# Fitting a minibinder to NrdH

This site on NrdH, a glutaredoxin-like protein from Bacilli, poses two chemical problems side by side. A helix presents greasy side chains to be covered, while neighbouring loops present polar groups that need partners if they lose their water.

Target sequence: MEVIVYSKSGCPECVFTKKFLEEENILYKEKRVDQNKAYLDEVIELGFSSLPVVKIGDQIFSGYQPDKLQTLV

Starting binder, 89 residues: SRRRRVRRIFDRIFLRALRKYFDVKFLDGILAIRRGGKTLVISVDELFNKFVEMFVDEIRENEDKLDDPEYQEVLGNMLAGFVNYLLNQ

A model of the two together, with the target as the first chain:
């Protein structure tokens, strides 16, 4: 199951999300919206206006949500 | 060293940054930080150490911006987000 984290610099919840996944040994792709405008456009098209945005297969949510991340453990 | 630069910036900004969001009492190097019926008691030294450990990659990536006042505001907001994280652990 593919895990994608949209993130940027200066985003504490992005850091908390990545640390959760790393500590649980869950592989993820990071898409830095501040380094590639195409990734920013993806987030906007998905209907989100805040970071992080986490995509787990077909499930998508925003923010640091450890309850939802726990489903991968 | 980068750590010493970050500590000097931290010492200048942490009280103002935290008091935007929390009730903060500070005496003899100890912080009592309160919001929403929750209290964190932590030394300034320990808070700094935990902050740097959590955000080591962020700080490394933005080392060239550390003296920029706009970025120091970002660091302050990240510290506030981190304290909120610690309060909810």
């Amino acid at each position: 199951m593919e895990v994608i984290v949209y993130s940027k610099s200066g985003c504490p919840e992005c850091v908390f999300t990545k640390k959760f996944l790393e500590e649980e040994n869950i592989l993820y792709k990071e898409k830095r919206v501040d380094q590639n405008k195409a990734y920013l456009d993806e987030v906007i098209e998905l209907g989100f206006s805040s970071l992080p945005v986490v995509k787990i297969g077909d499930q998508i949510f925003s923010g640091y949500q450890p309850d939802k991340l726990q489903t991968l453990v | 060293s980068r750590r010493r630069r970050v500590r000097r910036i931290f010492d200048r900004i942490f009280l103002r940054a935290l008091r935007k969001y929390f009730d903060v009492k500070f005496l003899d190097g100890i912080l009592a930080i309160r919001r929403g019926g929750k209290t964190l008691v932590i030394s300034v030294d320990e808070l700094f150490n935990k902050f740097v450990e959590m955000f080591v990659d962020e700080i490394r990536e933005n080392e060239d911006k550390l003296d920029d006042p706009e970025y120091q505001e970002v660091l302050g907001n990240m510290l506030a987000g981190f304290v909120n994280y610690l309060l909810n652990q």

The binder's helices 2 and 3 face the site. Its Met54, Phe55, Met78, Phe82 and Tyr85 cover the patch around target Pro12, Val15 and Phe16, while its Glu58, Glu61 and Asn62 meet the loops. All structures and binding effects here are computed predictions, not measurements.

Each mutant is compared with the parent sequence, the best design so far. Residues belong to the binder unless labelled as the target's.

## 1. E58P

Introduced into this binder, E58P is a large predicted setback. Glu58 hydrogen-bonds to target Ser9 and the backbone of target Gly10. Proline cannot replace those bonds and may distort helix 2, which could explain why the mutant has no reliable docking.

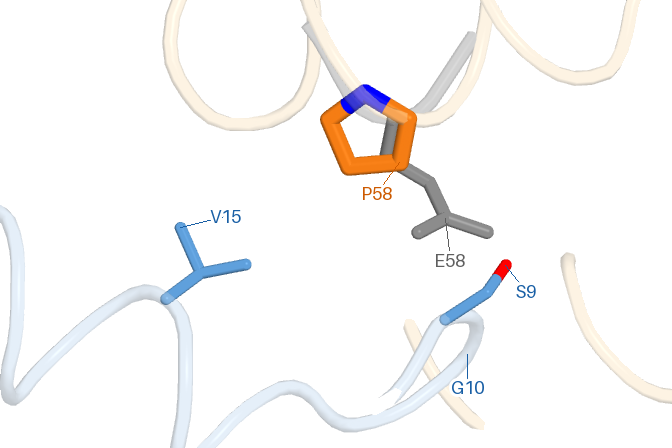
E58P overlaid on the parent's pose, with the old side chain gray, the new one orange, and target Ser9, Gly10 and Val15 blue. In every panel, a dashed line is a polar contact in that particular model; the description keeps to bonds found in a majority of the models.

## 2. E58Q+E61D+Y85K

E58Q+E61D+Y85K is predicted to be far looser than the parent sequence. The swaps neutralise Glu58, shorten Glu61, which pairs with target Arg32, and put a charge where Tyr85 lies against target Phe16 and Tyr64. No convincing complex emerges, and any of them could be responsible.

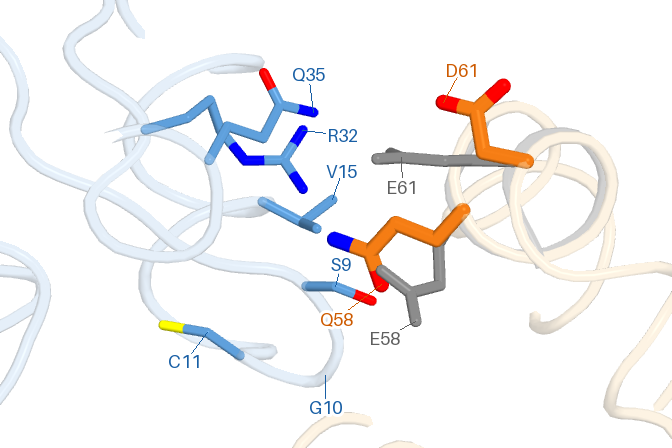
E58Q and E61D overlaid on the parent's pose, near target Ser9, Gly10, Arg32 and Gln35.

## 3. F82H

The F82H change badly hurts predicted binding. Phe82 rests against target Phe16, and with histidine the binder's placement becomes uncertain. A smaller, more polar ring is probably a poor partner for that greasy surface.

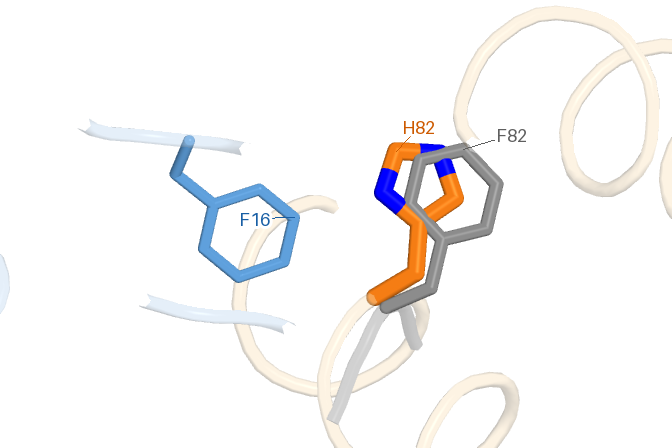
F82H overlaid on the parent's pose, beside target Phe16.

## 4. M54D+E61Y+G81F

M54D+E61Y+G81F gives a large loss of predicted affinity. Aspartate puts a charge where Met54 covers target Val15, Phe16 and Lys19, and tyrosine removes the acid facing target Arg32. Phenylalanine may crowd the spot where Gly81 grazes target Pro12 and Phe16. Without a dependable structure or separate swaps, I cannot divide the blame.

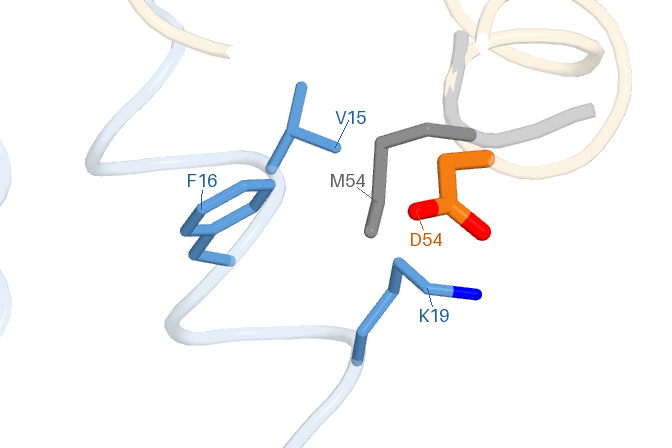
M54D beside target Val15, Phe16 and Lys19.

## 5. E58Q+V74H+Y85I

Put simply, E58Q+V74H+Y85I is expected to make the binder stick far less tightly. Glu58 loses its charge, Tyr85 its ring, and Val74, which only brushes target Gly10, becomes bulkier. Both polar and greasy contacts may suffer, although the modelled docking is too uncertain to tell.

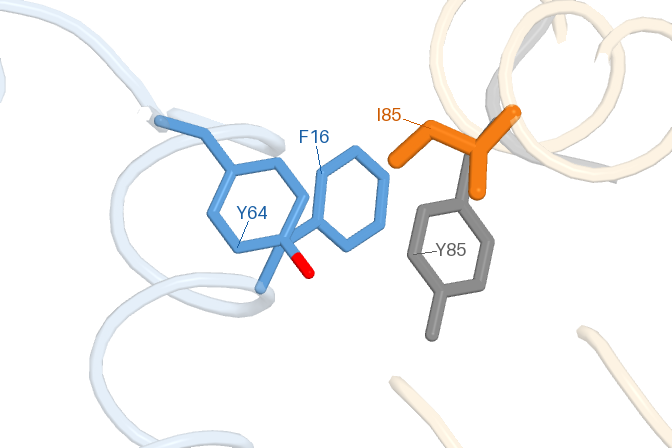
Y85I overlaid on the parent's pose, beside target Phe16 and Tyr64.

## 6. M54R+M78L+Y85W

I'd call M54R+M78L+Y85W a heavy loser for predicted binding. Arginine brings positive charge near target Lys19, leucine branches where Met78 fits against target Gly10 and Pro12, and tryptophan enlarges the ring at 85. Each is a plausible cost, but there is no trustworthy pose to inspect.

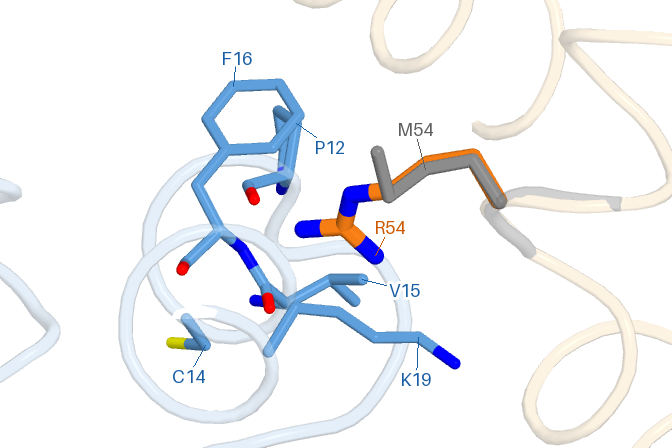
M54R overlaid on the parent's pose, near target Pro12, Val15, Phe16 and Lys19.

## 7. E61D

On its own, E61D is a setback for predicted binding. Glu61 forms a salt bridge with target Arg32 and a hydrogen bond with target Gln35; aspartate holds neither. Glu58 and Asn62 also lose their bonds to target Ser9. Since the charge is unchanged, I infer that glutamate's extra methylene supplies the reach that steadies this polar cluster.

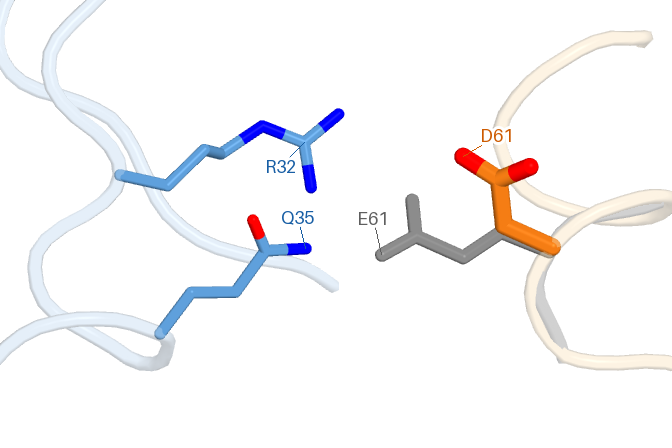
E61D with target Arg32 and Gln35.

## 8. V41T

V41T is predicted to be tighter than the parent sequence, and is carried forward. Neither valine nor threonine at this strand 3 position keeps in contact with the target, so the contacts do not explain the gain.

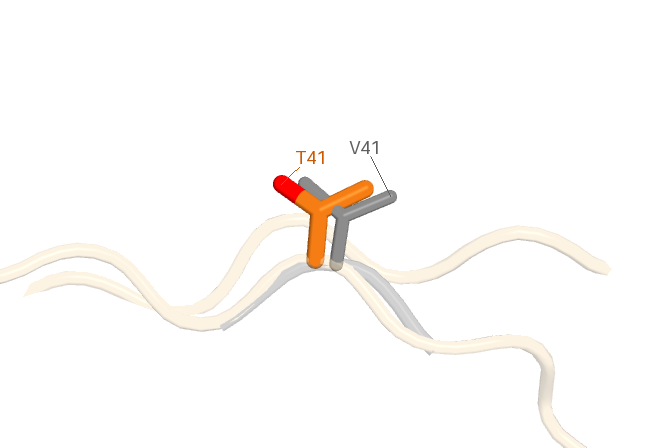
V41T, with no target residue close enough to draw.

## 9. F55L+E61D+M78L

The F55L+E61D+M78L change severely hurts predicted binding, leaving no well-defined complex. Phe55 loses the ring that covers target Pro12, Val15 and Phe16, and Met78 changes shape. E61D is already harmful alone, so the leucines' share is unknown.

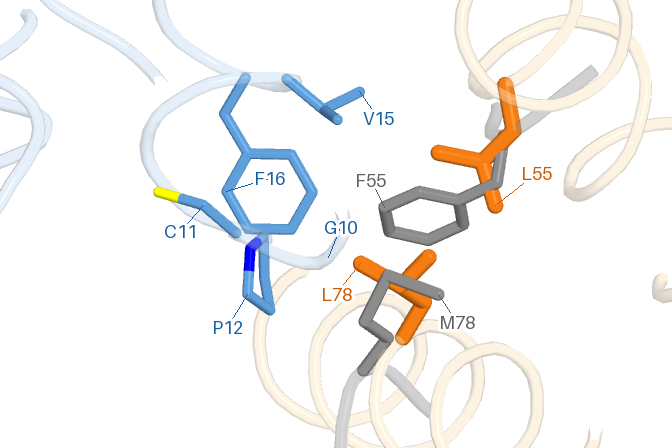
M78L and F55L near target Gly10, Pro12, Val15 and Phe16.

## 10. S43T

S43T leaves predicted affinity about level. The added methyl sits on strand 3, where neither residue makes a lasting target contact. The parent sequence keeps Ser43.

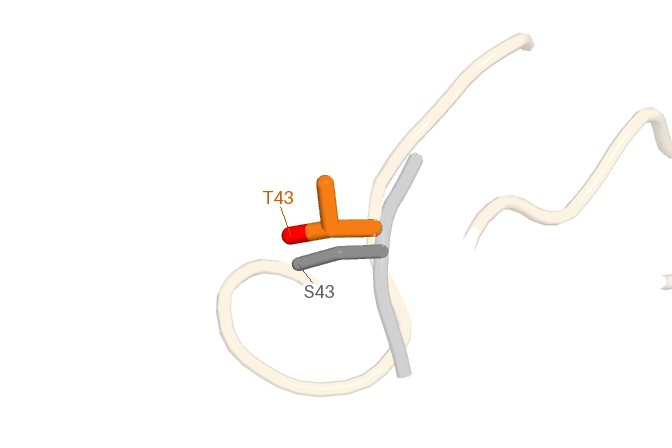
S43T, with no target residue within drawing range.

## 11. F26L

Put simply, with F26L the binder is expected to stick much as before. This strand 1 position engages the target with neither side chain, and its ring seems dispensable. The swap is not kept.

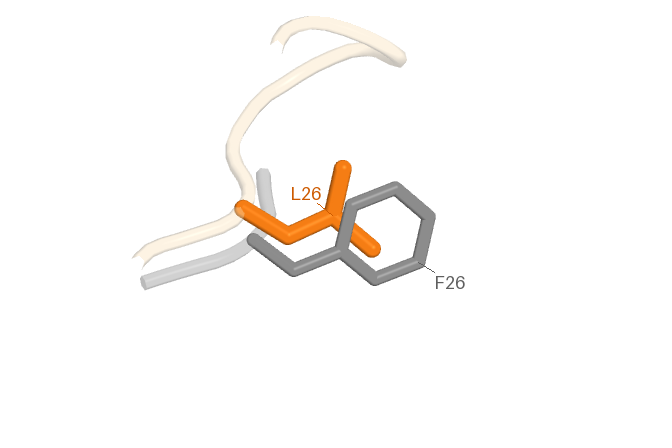
F26L, with no target residue near enough to show.

## 12. L27I+A32T+G81S

I'd call L27I+A32T+G81S a winner for predicted binding, and all three swaps join the parent sequence. Where Gly81 only grazes target Pro12 and Phe16, serine sits against both, apparently filling a small gap. Positions 27 and 32, on strands 1 and 2, have no steady target contact before or after. Ser81 is the tempting explanation, but no mutant isolates G81S.

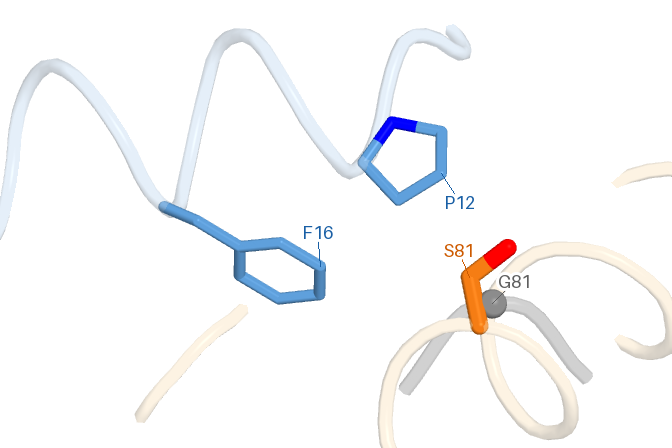
G81S beside target Pro12 and Phe16.

## 13. S43T+V56E+S81A

Introduced together, S43T+V56E+S81A is neutral for predicted binding and is not kept. Alanine still meets target Pro12 and Phe16, suggesting that modest bulk at 81 matters more than the hydroxyl. Positions 43 and 56 stay out of the interface. Glu61 regains a hydrogen bond to target Gln35 that the parent sequence has lost, without net benefit.

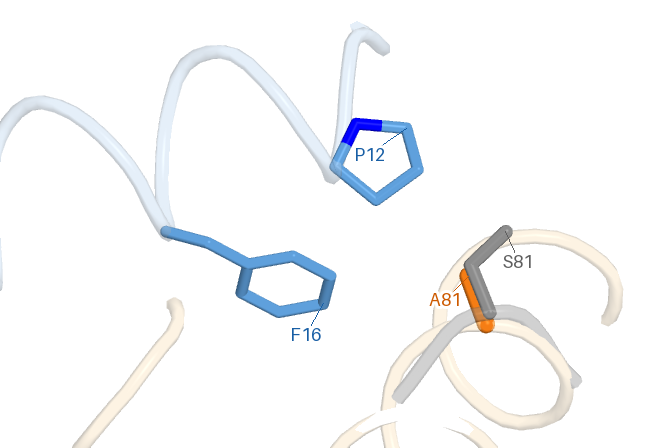
S81A beside target Pro12 and Phe16.

## 14. P69E

P69E is predicted to be roughly indistinguishable from the parent sequence. Although position 69 belongs to helix 3, neither residue there holds on to the target, and Pro69 stays.

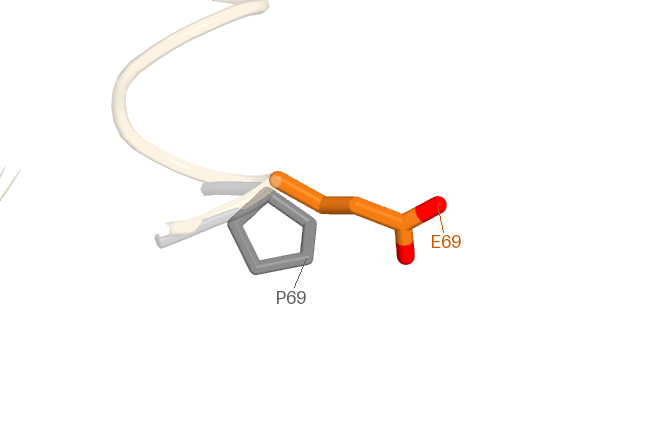
P69E, with no target residue close enough to appear.

## 15. Y85A

The Y85A change hurts predicted binding. Tyrosine spans target Phe16 and Tyr64, whereas alanine reaches only the former. Ser81 also loses touch with target Phe16, so the ring may help seat this stretch of helix 3.

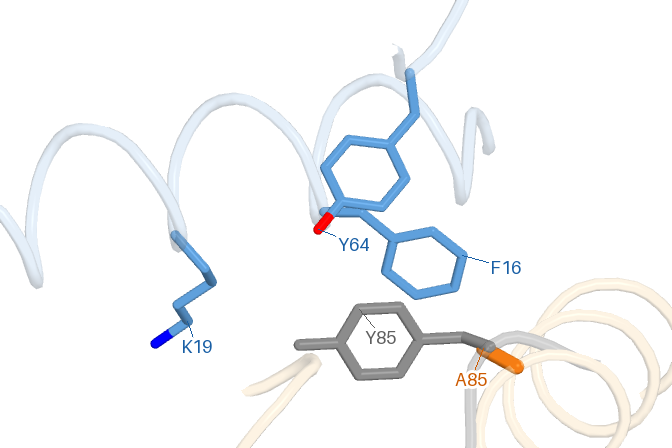
Y85A with target Phe16, Lys19 and Tyr64.

## 16. V74P

V74P brings a loss of predicted affinity. The glancing contact with target Gly10 goes, Met78 leaves target Pro12, and Ser81 and Phe82 leave target Phe16. Proline lacks the backbone NH that a helix uses, so these spreading losses probably reflect a disturbed helix 3.

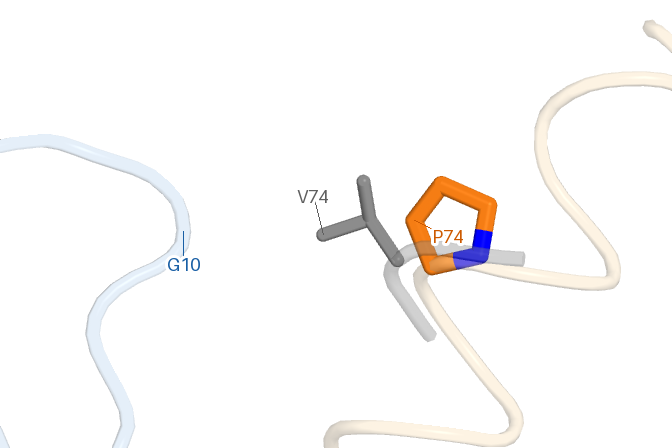
V74P near target Gly10.

## 17. E58P+F82P+Y85M

Put simply, E58P+F82P+Y85M makes the modelled binder stick far less tightly, with no credible docking. It repeats the damaging E58P, puts another proline in helix 3, and removes two rings that lie against target Phe16. E58P alone might suffice.

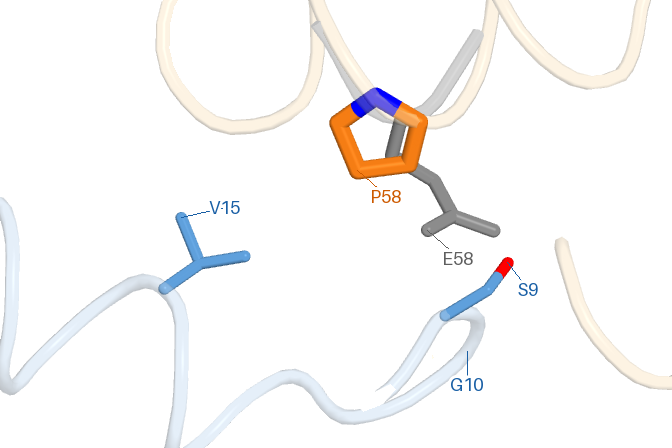
E58P overlaid on the parent's pose, near target Ser9, Gly10 and Val15.

## 18. N62V+V74N+M78L

I'd call N62V+V74N+M78L a loser by a wide predicted margin. Valine cannot make Asn62's bond to target Ser9. Positions 74 and 78 both lose target Gly10, though Leu78 retains target Pro12. Glu58's hydrogen bonds and Glu61's salt bridge vanish too, suggesting that the polar cluster fails as a unit, whichever swap triggers it.

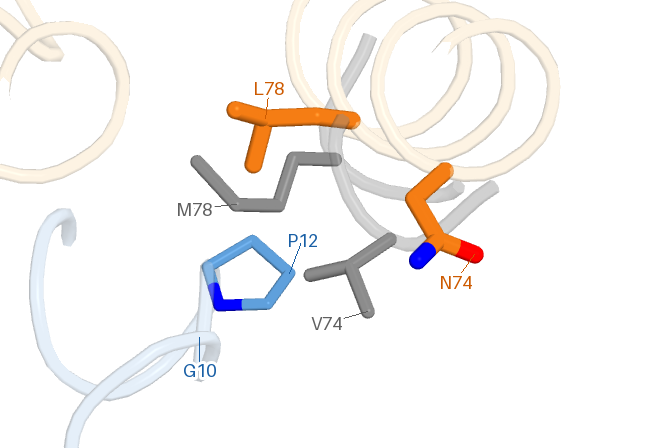
M78L and V74N near target Gly10 and Pro12.

## What this target wants

The best design is V41T+L27I+A32T+G81S, predicted to bind far better than the start, with a confidently modelled interface.

Final sequence: SRRRRVRRIFDRIFLRALRKYFDVKFIDGILTIRRGGKTLTISVDELFNKFVEMFVDEIRENEDKLDDPEYQEVLGNMLASFVNYLLNQ

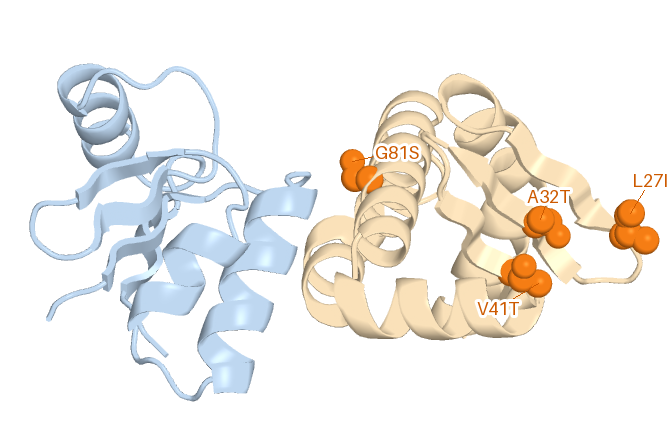
The final complex, with the target pale blue, the binder pale orange, and side chains that differ from the start as orange spheres.

The predictions favor a hydrophobic face over target Pro12, Val15 and Phe16, built from Met54, Phe55, Met78, Phe82 and Tyr85. Single swaps support phenylalanine at 82 and a side chain at 85 large enough to reach target Tyr64. The case for the other three rests on their contacts and on combined swaps. A small residue, serine or alanine, fits at 81.

At the loops, they favor Glu58 and Asn62 bonding to target Ser9, with Glu58 also reaching the backbone of target Gly10. Position 61 is best served by glutamate's full reach to target Arg32, despite the like charge of target Asp34 nearby.

They argue against proline at 58 or 74, a shorter acid at 61, histidine at 82 and a trimmed side chain at 85. Charges at 54 or 85 also look risky, though they appear only alongside other swaps. Away from the interface, they favor Thr41, for reasons the contacts do not reveal.